The binder covers a mixed surface on its target, a CdiI family contact-dependent growth inhibition immunity protein. Nonpolar loop residues and a helical tryptophan form a hydrophobic patch, while strand tyrosines and scattered charged side chains offer polar partners.

Target sequence: MTLLHDPNEKNACVYANERFCSIKTYSGMGLIMGDFRGKEYILLPDASEEELGQAILGALSYSRVVNRKADPELWDTEAAKIRAQKWIVGLMQRFGYKTRAAMFRKMKSCDIVMKSGMIEISPSRRERNGNLFSGEGIQKSDYIYLPDTSTPAEIGAGLKLALSRCLPKEIE

The starting design is an 81-residue minibinder that meets this surface with its second and third helices and the loop that follows them.

Starting sequence: MSELDKELLEKIDKVEKTGSNEAALELVDFVFEKLEEKGGKPLQITKRSFRRLIKVLAKMYGEESFRANPNLYNRIEFKEE

Here is the predicted structure of the unmutated complex.
């Protein structure tokens, strides 16, 4: 028996570059979106593994299993674009980026899923000529699996390892 | 090309042609419906169809708002192209 949609599934997403680490609640059901009704934690690059793990657990705690019927505003294209633009501009202003491209140049992203007693942290690939992140080139052996009873420090260490596995590898 | 690929591509084409919220919602509803229909089995579509799907949804919702990996990526089994 395979359960592709777990009613207790929780999602979060990490965007990390040289100046910040954003950990945000994501919600949905197969298709997932940044959840404006959830939380975002913004940490600095020197955040401890415990701080990272606490933020991950916090973001996950607000995650919802919803489809479009359950939350139409989440999936409205105009509202979503406005929220995404505000998020980008806000981070650029806070961290001193002149352009969107500069902010994303070394960006790495990981997806975090809590389901079935486990936390899964998935590295991703930053796609060329865009800010889209995908699973291309990421092997399942690159994923980090932790019991959901793991300590915050263990979860934060898992995130650091997953980030080190993101593609493309950093090029000077 | 399977019937699923054909139906998916038709809805993607409509979003690309119109750029409308309504077409995007029809596409999203279709994907949710197919994921629920399969009863836990992965959807079988071509990698080309999947890439087009992700690109159009990311365009309509903002690349940073919409995530298709790993939750959606793991619910797809890619057919030979």
């Amino acid at each position: 028996m395979t359960l592709l949609h777990d009613p207790n599934e929780k999602n979060a997403c990490v965007y990390a570059n040289e100046r910040f680490c954003s950990i945000k609640t994501y919600s949905g059901m197969g298709l997932i979106m940044g959840d404006f009704r959830g939380k975002e934690y913004i940490l600095l690059p020197d955040a401890s593994e415990e701080e990272l793990g606490q933020a991950i657990l916090g973001a996950l705690s607000y995650s919802r299993v919803v489809n479009r019927k359950a939350d139409p505003e989440l999936w409205d294209t105009e509202a979503a674009k406005i929220r995404a633009q505000k998020w980008i501009v806000g981070l650029m202003q806070r961290f001193g980026y002149k352009t969107r491209a500069a902010m994303f140049r070394k960006m790495k992203s990981c997806d975090i899923v809590m389901k079935s007693g486990m936390i899964e942290i998935s590295p991703s690939r930053r796609e060329r000529n865009g800010n889209l992140f995908s699973g291309e080139g990421i092997q399942k052996s690159d994923y980090i699996y932790l019991p959901d009873t793991s300590t915050p420090a263990e979860i934060g260490a898992g995130l650091k390892l997953a980030l080190s596995r993101c593609l493309p590898k950093e090029i000077e | 090309m399977s019937e699923l690929d054909k139906e998916l591509l038709e809805k993607i084409d409509k979003v690309e042609k119109t750029g409308s919220n309504e077409a995007a919602l029809e596409l999203v509803d279709f994907v949710f419906e197919k994921l629920e229909e399969k009863g836990g089995k992965p959807l079988q579509i071509t990698k080309r169809s999947f890439r087009r799907l992700i690109k159009v949804l990311a365009k309509m919702y903002g690349e940073e708002s919409f995530r298709a990996n790993p939750n959606l990526y793991n619910r797809i089994e890619f057919k030979e192209e």

Every structure and every effect on binding described here comes from computation, not measurement. Each mutant alters the binder and is compared with the current lead, initially the starting design.

## Mutant 1

What follows from changing glycine 62 to glutamine, just after helix 3?

Prediction: Predicted affinity is essentially unchanged, and the starting design remains the lead. Glycine only grazes target Lys81, whereas glutamine rests against Lys81 and Ala84. Contacts lost elsewhere may offset this added packing.

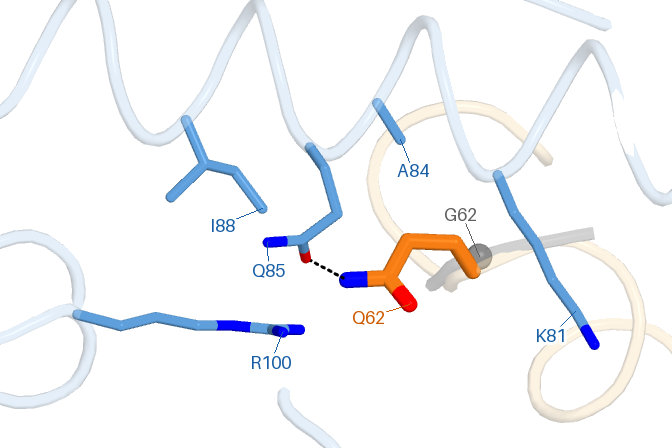
Glycine 62 to glutamine, with the old side chain in gray, the new in orange, and target residues including Lys81 and Ala84 in blue. Throughout, dashed lines are the polar contacts of just the one model drawn; the discussion ignores those that don't recur across predictions.

## Mutant 2

How does the binder respond to lysine 47 to valine in helix 3, with phenylalanine 66 to tryptophan and arginine 75 to valine in the loop?

Prediction: It ranks about the same, so none is kept. Trp66 retains contact with target Leu31 and Met33 and adds Trp75. Val75 gives up arginine's salt bridge to target Glu9 and hydrogen bond to the Leu4 backbone, while position 47 has little contact to lose. Gains and losses may cancel.

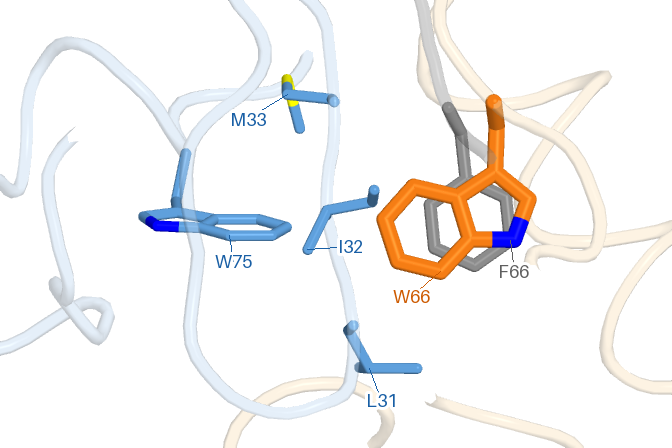
Phenylalanine 66 to tryptophan, beside target Leu31, Met33 and Trp75.

## Mutant 3

What is the effect of tyrosine 61 to valine in helix 3, together with phenylalanine 66 to histidine in the loop?

Prediction: Predicted affinity falls sharply, and the pair is discarded. Tyr61 lies against target Met33, Trp75, Thr77 and Ala80 and hydrogen-bonds to the Trp75 backbone, but valine scarcely reaches the surface. His66 loses phenylalanine's contacts with target Leu31 and Met33. Uncovering the hydrophobic patch is the likely cost, though neither mutation can be blamed alone.

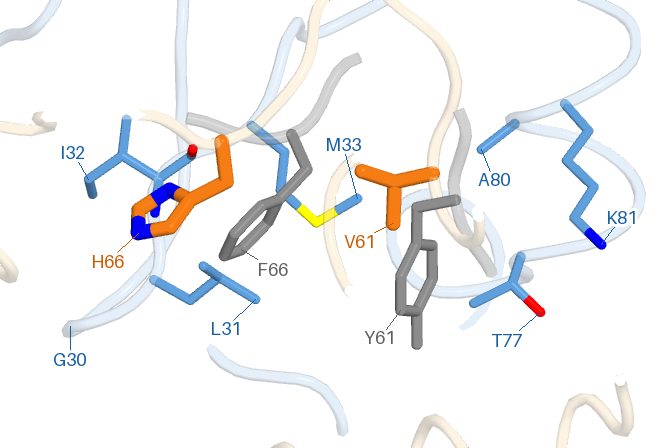
Tyrosine 61 to valine and phenylalanine 66 to histidine, near target Leu31, Met33, Thr77 and Ala80.

## Mutant 4

What happens when the loop takes phenylalanine 66 to asparagine, asparagine 69 to lysine and asparagine 71 to methionine?

Prediction: The combination is predicted to weaken binding and is dropped. All three positions disengage: 66 from target Leu31 and Met33, and 69 and 71 from their hydrogen bonds with target Asp111 and Glu9, respectively. Either the nonpolar or the polar losses could be responsible.

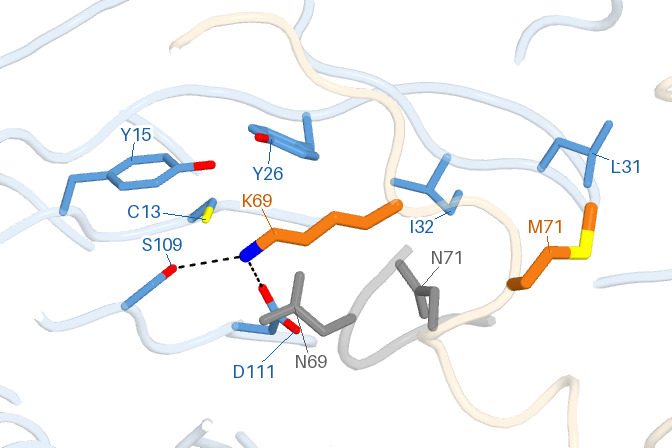
Asparagine 69 to lysine and asparagine 71 to methionine near target Ile32 and Asp111, with the old binder overlaid on the new pose.

## Mutant 5

Where does phenylalanine 32 to histidine in helix 2, plus arginine 67 to glutamate in the loop, leave the design?

Prediction: It ranks roughly level with the current lead, which stays. His32 loses contact with target Trp75 but hydrogen-bonds to the Met29 backbone. Glu67 touches only target Tyr15, giving up arginine's salt bridge to Asp111 and hydrogen bonds to Tyr15 and Ser109. New hydrogen bonds form elsewhere, but the contacts do not clearly explain this tolerance.

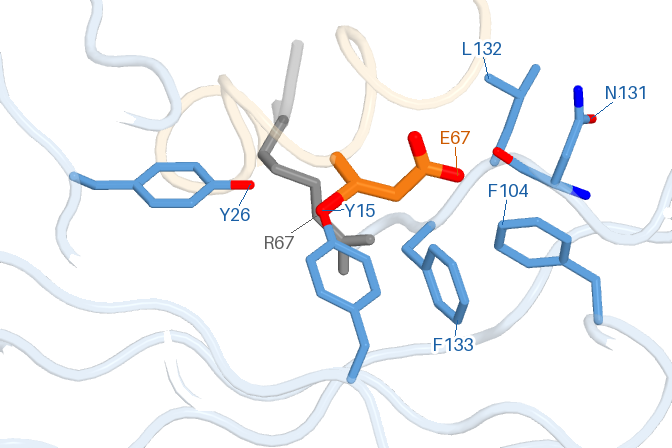
Arginine 67 to glutamate near target Tyr15 and Tyr26, with the old binder overlaid on the new pose.

## Mutant 6

What does alanine 68 to proline do in the loop?

Prediction: Predicted affinity rises, and this mutant becomes the current lead. Alanine makes no lasting contact, and proline merely brushes target Gly30 and Phe133, so direct packing explains little. Proline restricts backbone rotation and may help hold the loop in a suitable shape.

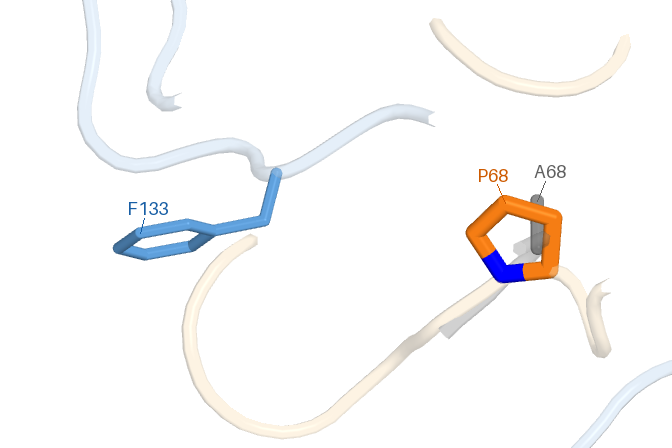
Alanine 68 to proline, beside target Phe133.

## Mutant 7

How do glutamate 36 to tyrosine in helix 2 and phenylalanine 66 to tyrosine in the loop fare?

Prediction: The mutant ranks lower and is set aside. Tyr36 adds contact with target Gly30 but lacks glutamate's hydrogen bond to Asn67. In the current lead, Phe66 touches target Leu31, Met33 and Trp75; tyrosine keeps only Leu31. Its hydroxyl may suit this nonpolar site poorly, though either mutation could contribute.

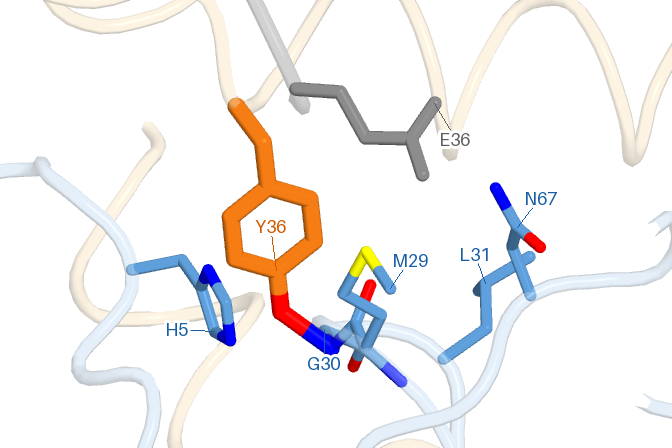
Glutamate 36 to tyrosine, near target Met29, Gly30 and Asn67.

## Mutant 8

What comes of tyrosine 61 to phenylalanine in helix 3, with serine 65 to threonine in the loop?

Prediction: The pair is predicted to strengthen binding, and both join Pro68 in the lead. Phe61 loses the hydrogen bond to the target's Trp75 backbone but still lies against Met33, Trp75, Asp76 and Thr77. Thr65 preserves a backbone hydrogen bond with target Gly34 and adds packing against Ala84. Better nonpolar fit is a plausible reason for their joint gain.

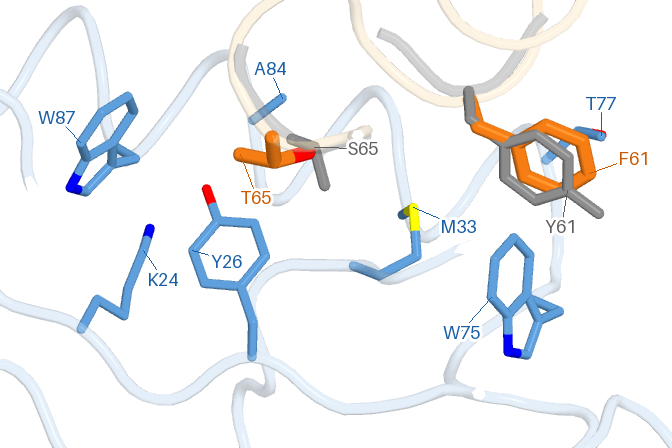
Tyrosine 61 to phenylalanine and serine 65 to threonine, with target Met33, Trp75, Ala84 and Trp87.

## Mutant 9

What results from asparagine 21 to glutamine in helix 2 and phenylalanine 50 to tyrosine in helix 3?

Prediction: Predicted affinity decreases, so the lead is unchanged. Gln21 drops asparagine's hydrogen bond to target Glu78 and adds one to the Thr77 backbone. Neither ring at position 50 steadily touches the target. Binder Leu35 and Glu36 lose contact with target Met29, but the contacts do not reveal which mutation is responsible.

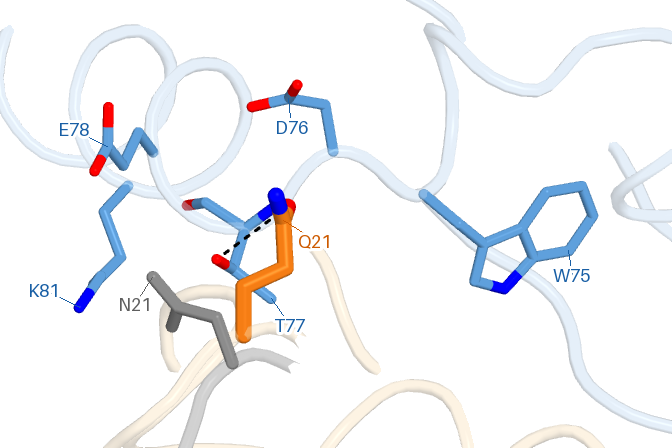
Asparagine 21 to glutamine, beside target Asp76, Thr77 and Glu78.

## Mutant 10

What if asparagine 21 to glutamine comes with lysine 47 to tyrosine and phenylalanine 61 to tryptophan, both in helix 3?

Prediction: Predicted affinity increases, and all three are carried forward. Gln21 again hydrogen-bonds to target Thr77. Where lysine has no stable partner, Tyr47 lies against target Glu136 and hydrogen-bonds to it. Trp61 reaches target Leu31 and restores the hydrogen bond to the Trp75 backbone, as suits a broad ring with an NH donor. The binder also shifts position, and credit belongs to the whole set.

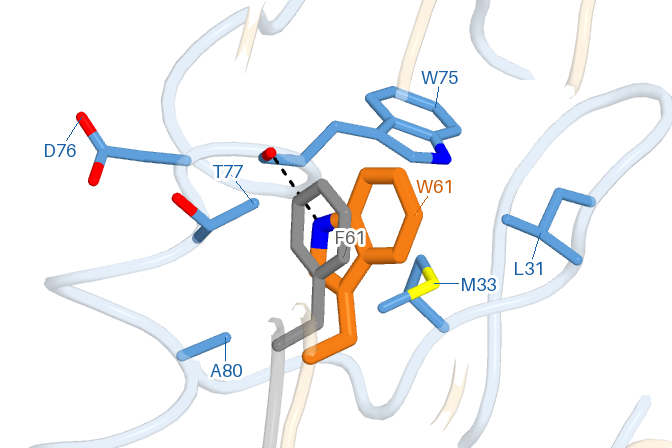
Phenylalanine 61 to tryptophan, among target Leu31, Met33, Trp75 and Thr77.

## Mutant 11

How does leucine 25 to phenylalanine in helix 2, paired with tyrosine 47 to threonine in helix 3, compare?

Prediction: It ranks lower and is not adopted. Phe25 touches target Arg68, as leucine does. Thr47 hardly reaches target Glu136 and loses the hydrogen bond. The shorter side chain is a plausible cause, although it is not tested alone.

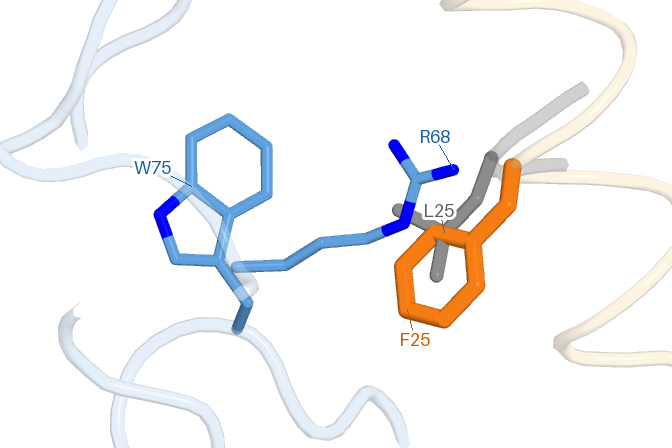
Leucine 25 to phenylalanine, near target Arg68 and Trp75.

## Mutant 12

What is the effect of glutamine 21 to arginine in helix 2?

Prediction: It is predicted to weaken binding greatly, so glutamine stays. Arginine forms a salt bridge with target Asp76 but loses glutamine's packing and hydrogen bonds at Thr77. Binder Met60 also leaves that threonine. A charge pair apparently cannot replace the close fit of a neutral amide here.

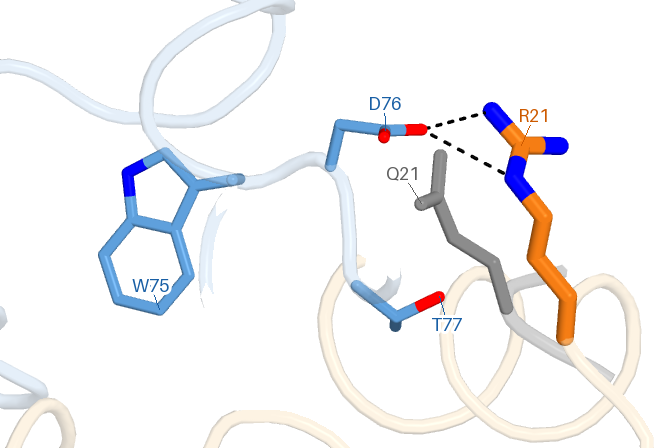
Glutamine 21 to arginine, beside target Trp75, Asp76 and Thr77.

## Mutant 13

What follows from tyrosine 47 to lysine and tryptophan 61 to tyrosine in helix 3, with proline 68 to leucine in the loop?

Prediction: Predicted affinity falls, and the current lead stands. Lys47 lets go of target Glu136, and Tyr61 keeps the hydrogen bond to the target's Trp75 backbone but misses Leu31. In the lead, Pro68 now sits against target Leu132, Phe133 and Ser134; leucine meets Leu31 instead as the binder moves. Any of these changes could matter.

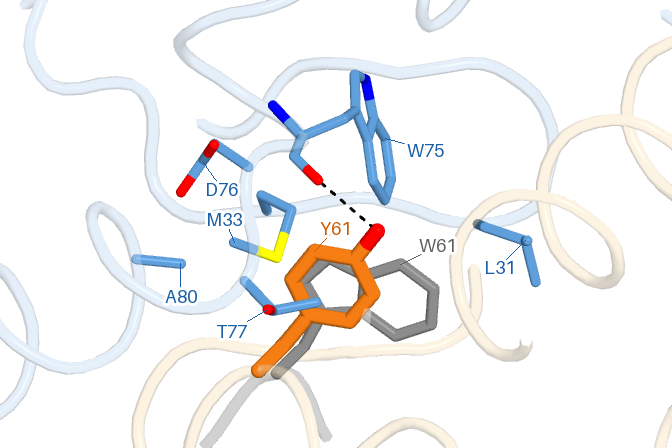
Tryptophan 61 to tyrosine, among target Leu31, Met33, Trp75 and Thr77.

## Mutant 14

What does glutamate 63 to aspartate do in the loop?

Prediction: Predicted affinity decreases steeply, and glutamate is retained. Glu63 lies along target Gly130, Asn131 and Leu132 and hydrogen-bonds to the Asn131 backbone. Aspartate holds none of these contacts, and binder Arg51 loses its salt bridge to target Glu136. Since the charge is the same, the missing methylene suggests that reach matters.

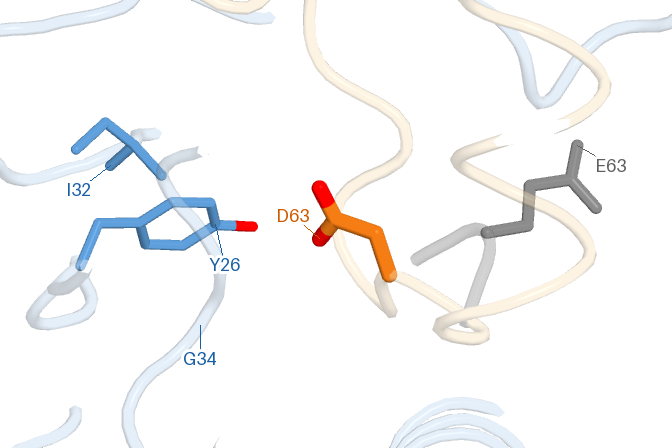
Glutamate 63 to aspartate with target Tyr26, Ile32 and Gly34, the old binder overlaid on the new pose.

## Mutant 15

How do valine 28 to alanine in helix 2 and asparagine 69 to serine in the loop fare?

Prediction: The mutant ranks lower, and neither mutation is kept. Alanine only skims target Leu31, which valine rests against. Position 69 trades a hydrogen bond to the target's Pro123 backbone for one to Gly30. The binder shifts and its Trp61 loses target Leu31, suggesting that the smaller side chains seat it less well.

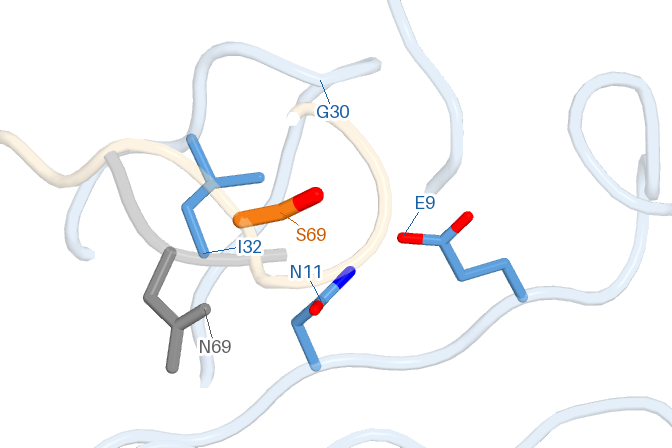
Asparagine 69 to serine near target Gly30 and Ile32, with the old binder overlaid on the new pose.

## The design and its target

Mutant 10 is the best design overall, ranking far higher than the start, with a confidently predicted interface. It carries asparagine 21 to glutamine, lysine 47 to tyrosine, tyrosine 61 to tryptophan, serine 65 to threonine and alanine 68 to proline.

Final sequence: MSELDKELLEKIDKVEKTGSQEAALELVDFVFEKLEEKGGKPLQITYRSFRRLIKVLAKMWGEETFRPNPNLYNRIEFKEE

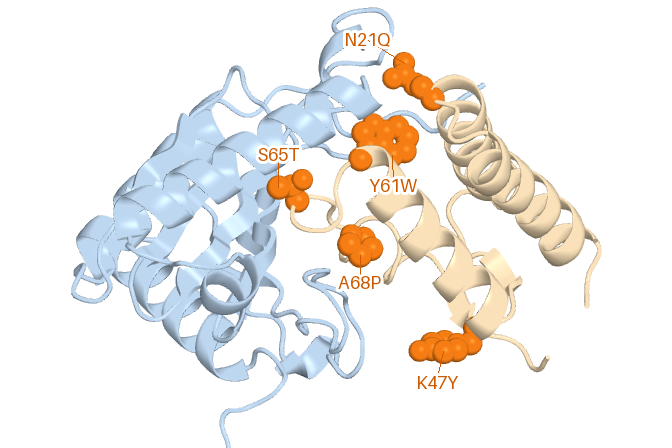
The final complex, with the target in pale blue, the binder in pale orange and side chains that differ from the start as orange spheres.

The predictions favor a large aromatic residue at binder position 61, covering target Met33 and Trp75, with binder Val28, Phe32 and Phe66 around target Leu31. Single mutations give the clearest preferences: a neutral amide over arginine at 21, facing target Thr77; glutamate over aspartate at 63, reaching target Asn131; and proline over alanine at 68. Tyrosine at 47, which joins binder Arg51 at target Glu136, and threonine at 65, against target Ala84, are supported only in combinations.

The predictions argue most directly against arginine at 21 and aspartate at 63. Combined mutants also caution against small side chains at 28 or 61 and more polar ones at 66. Salt bridges alone are a poor guide: the mutant that loses binder Arg67's bridge holds its rank, while the one that gains a bridge at 21 falls sharply in predicted affinity.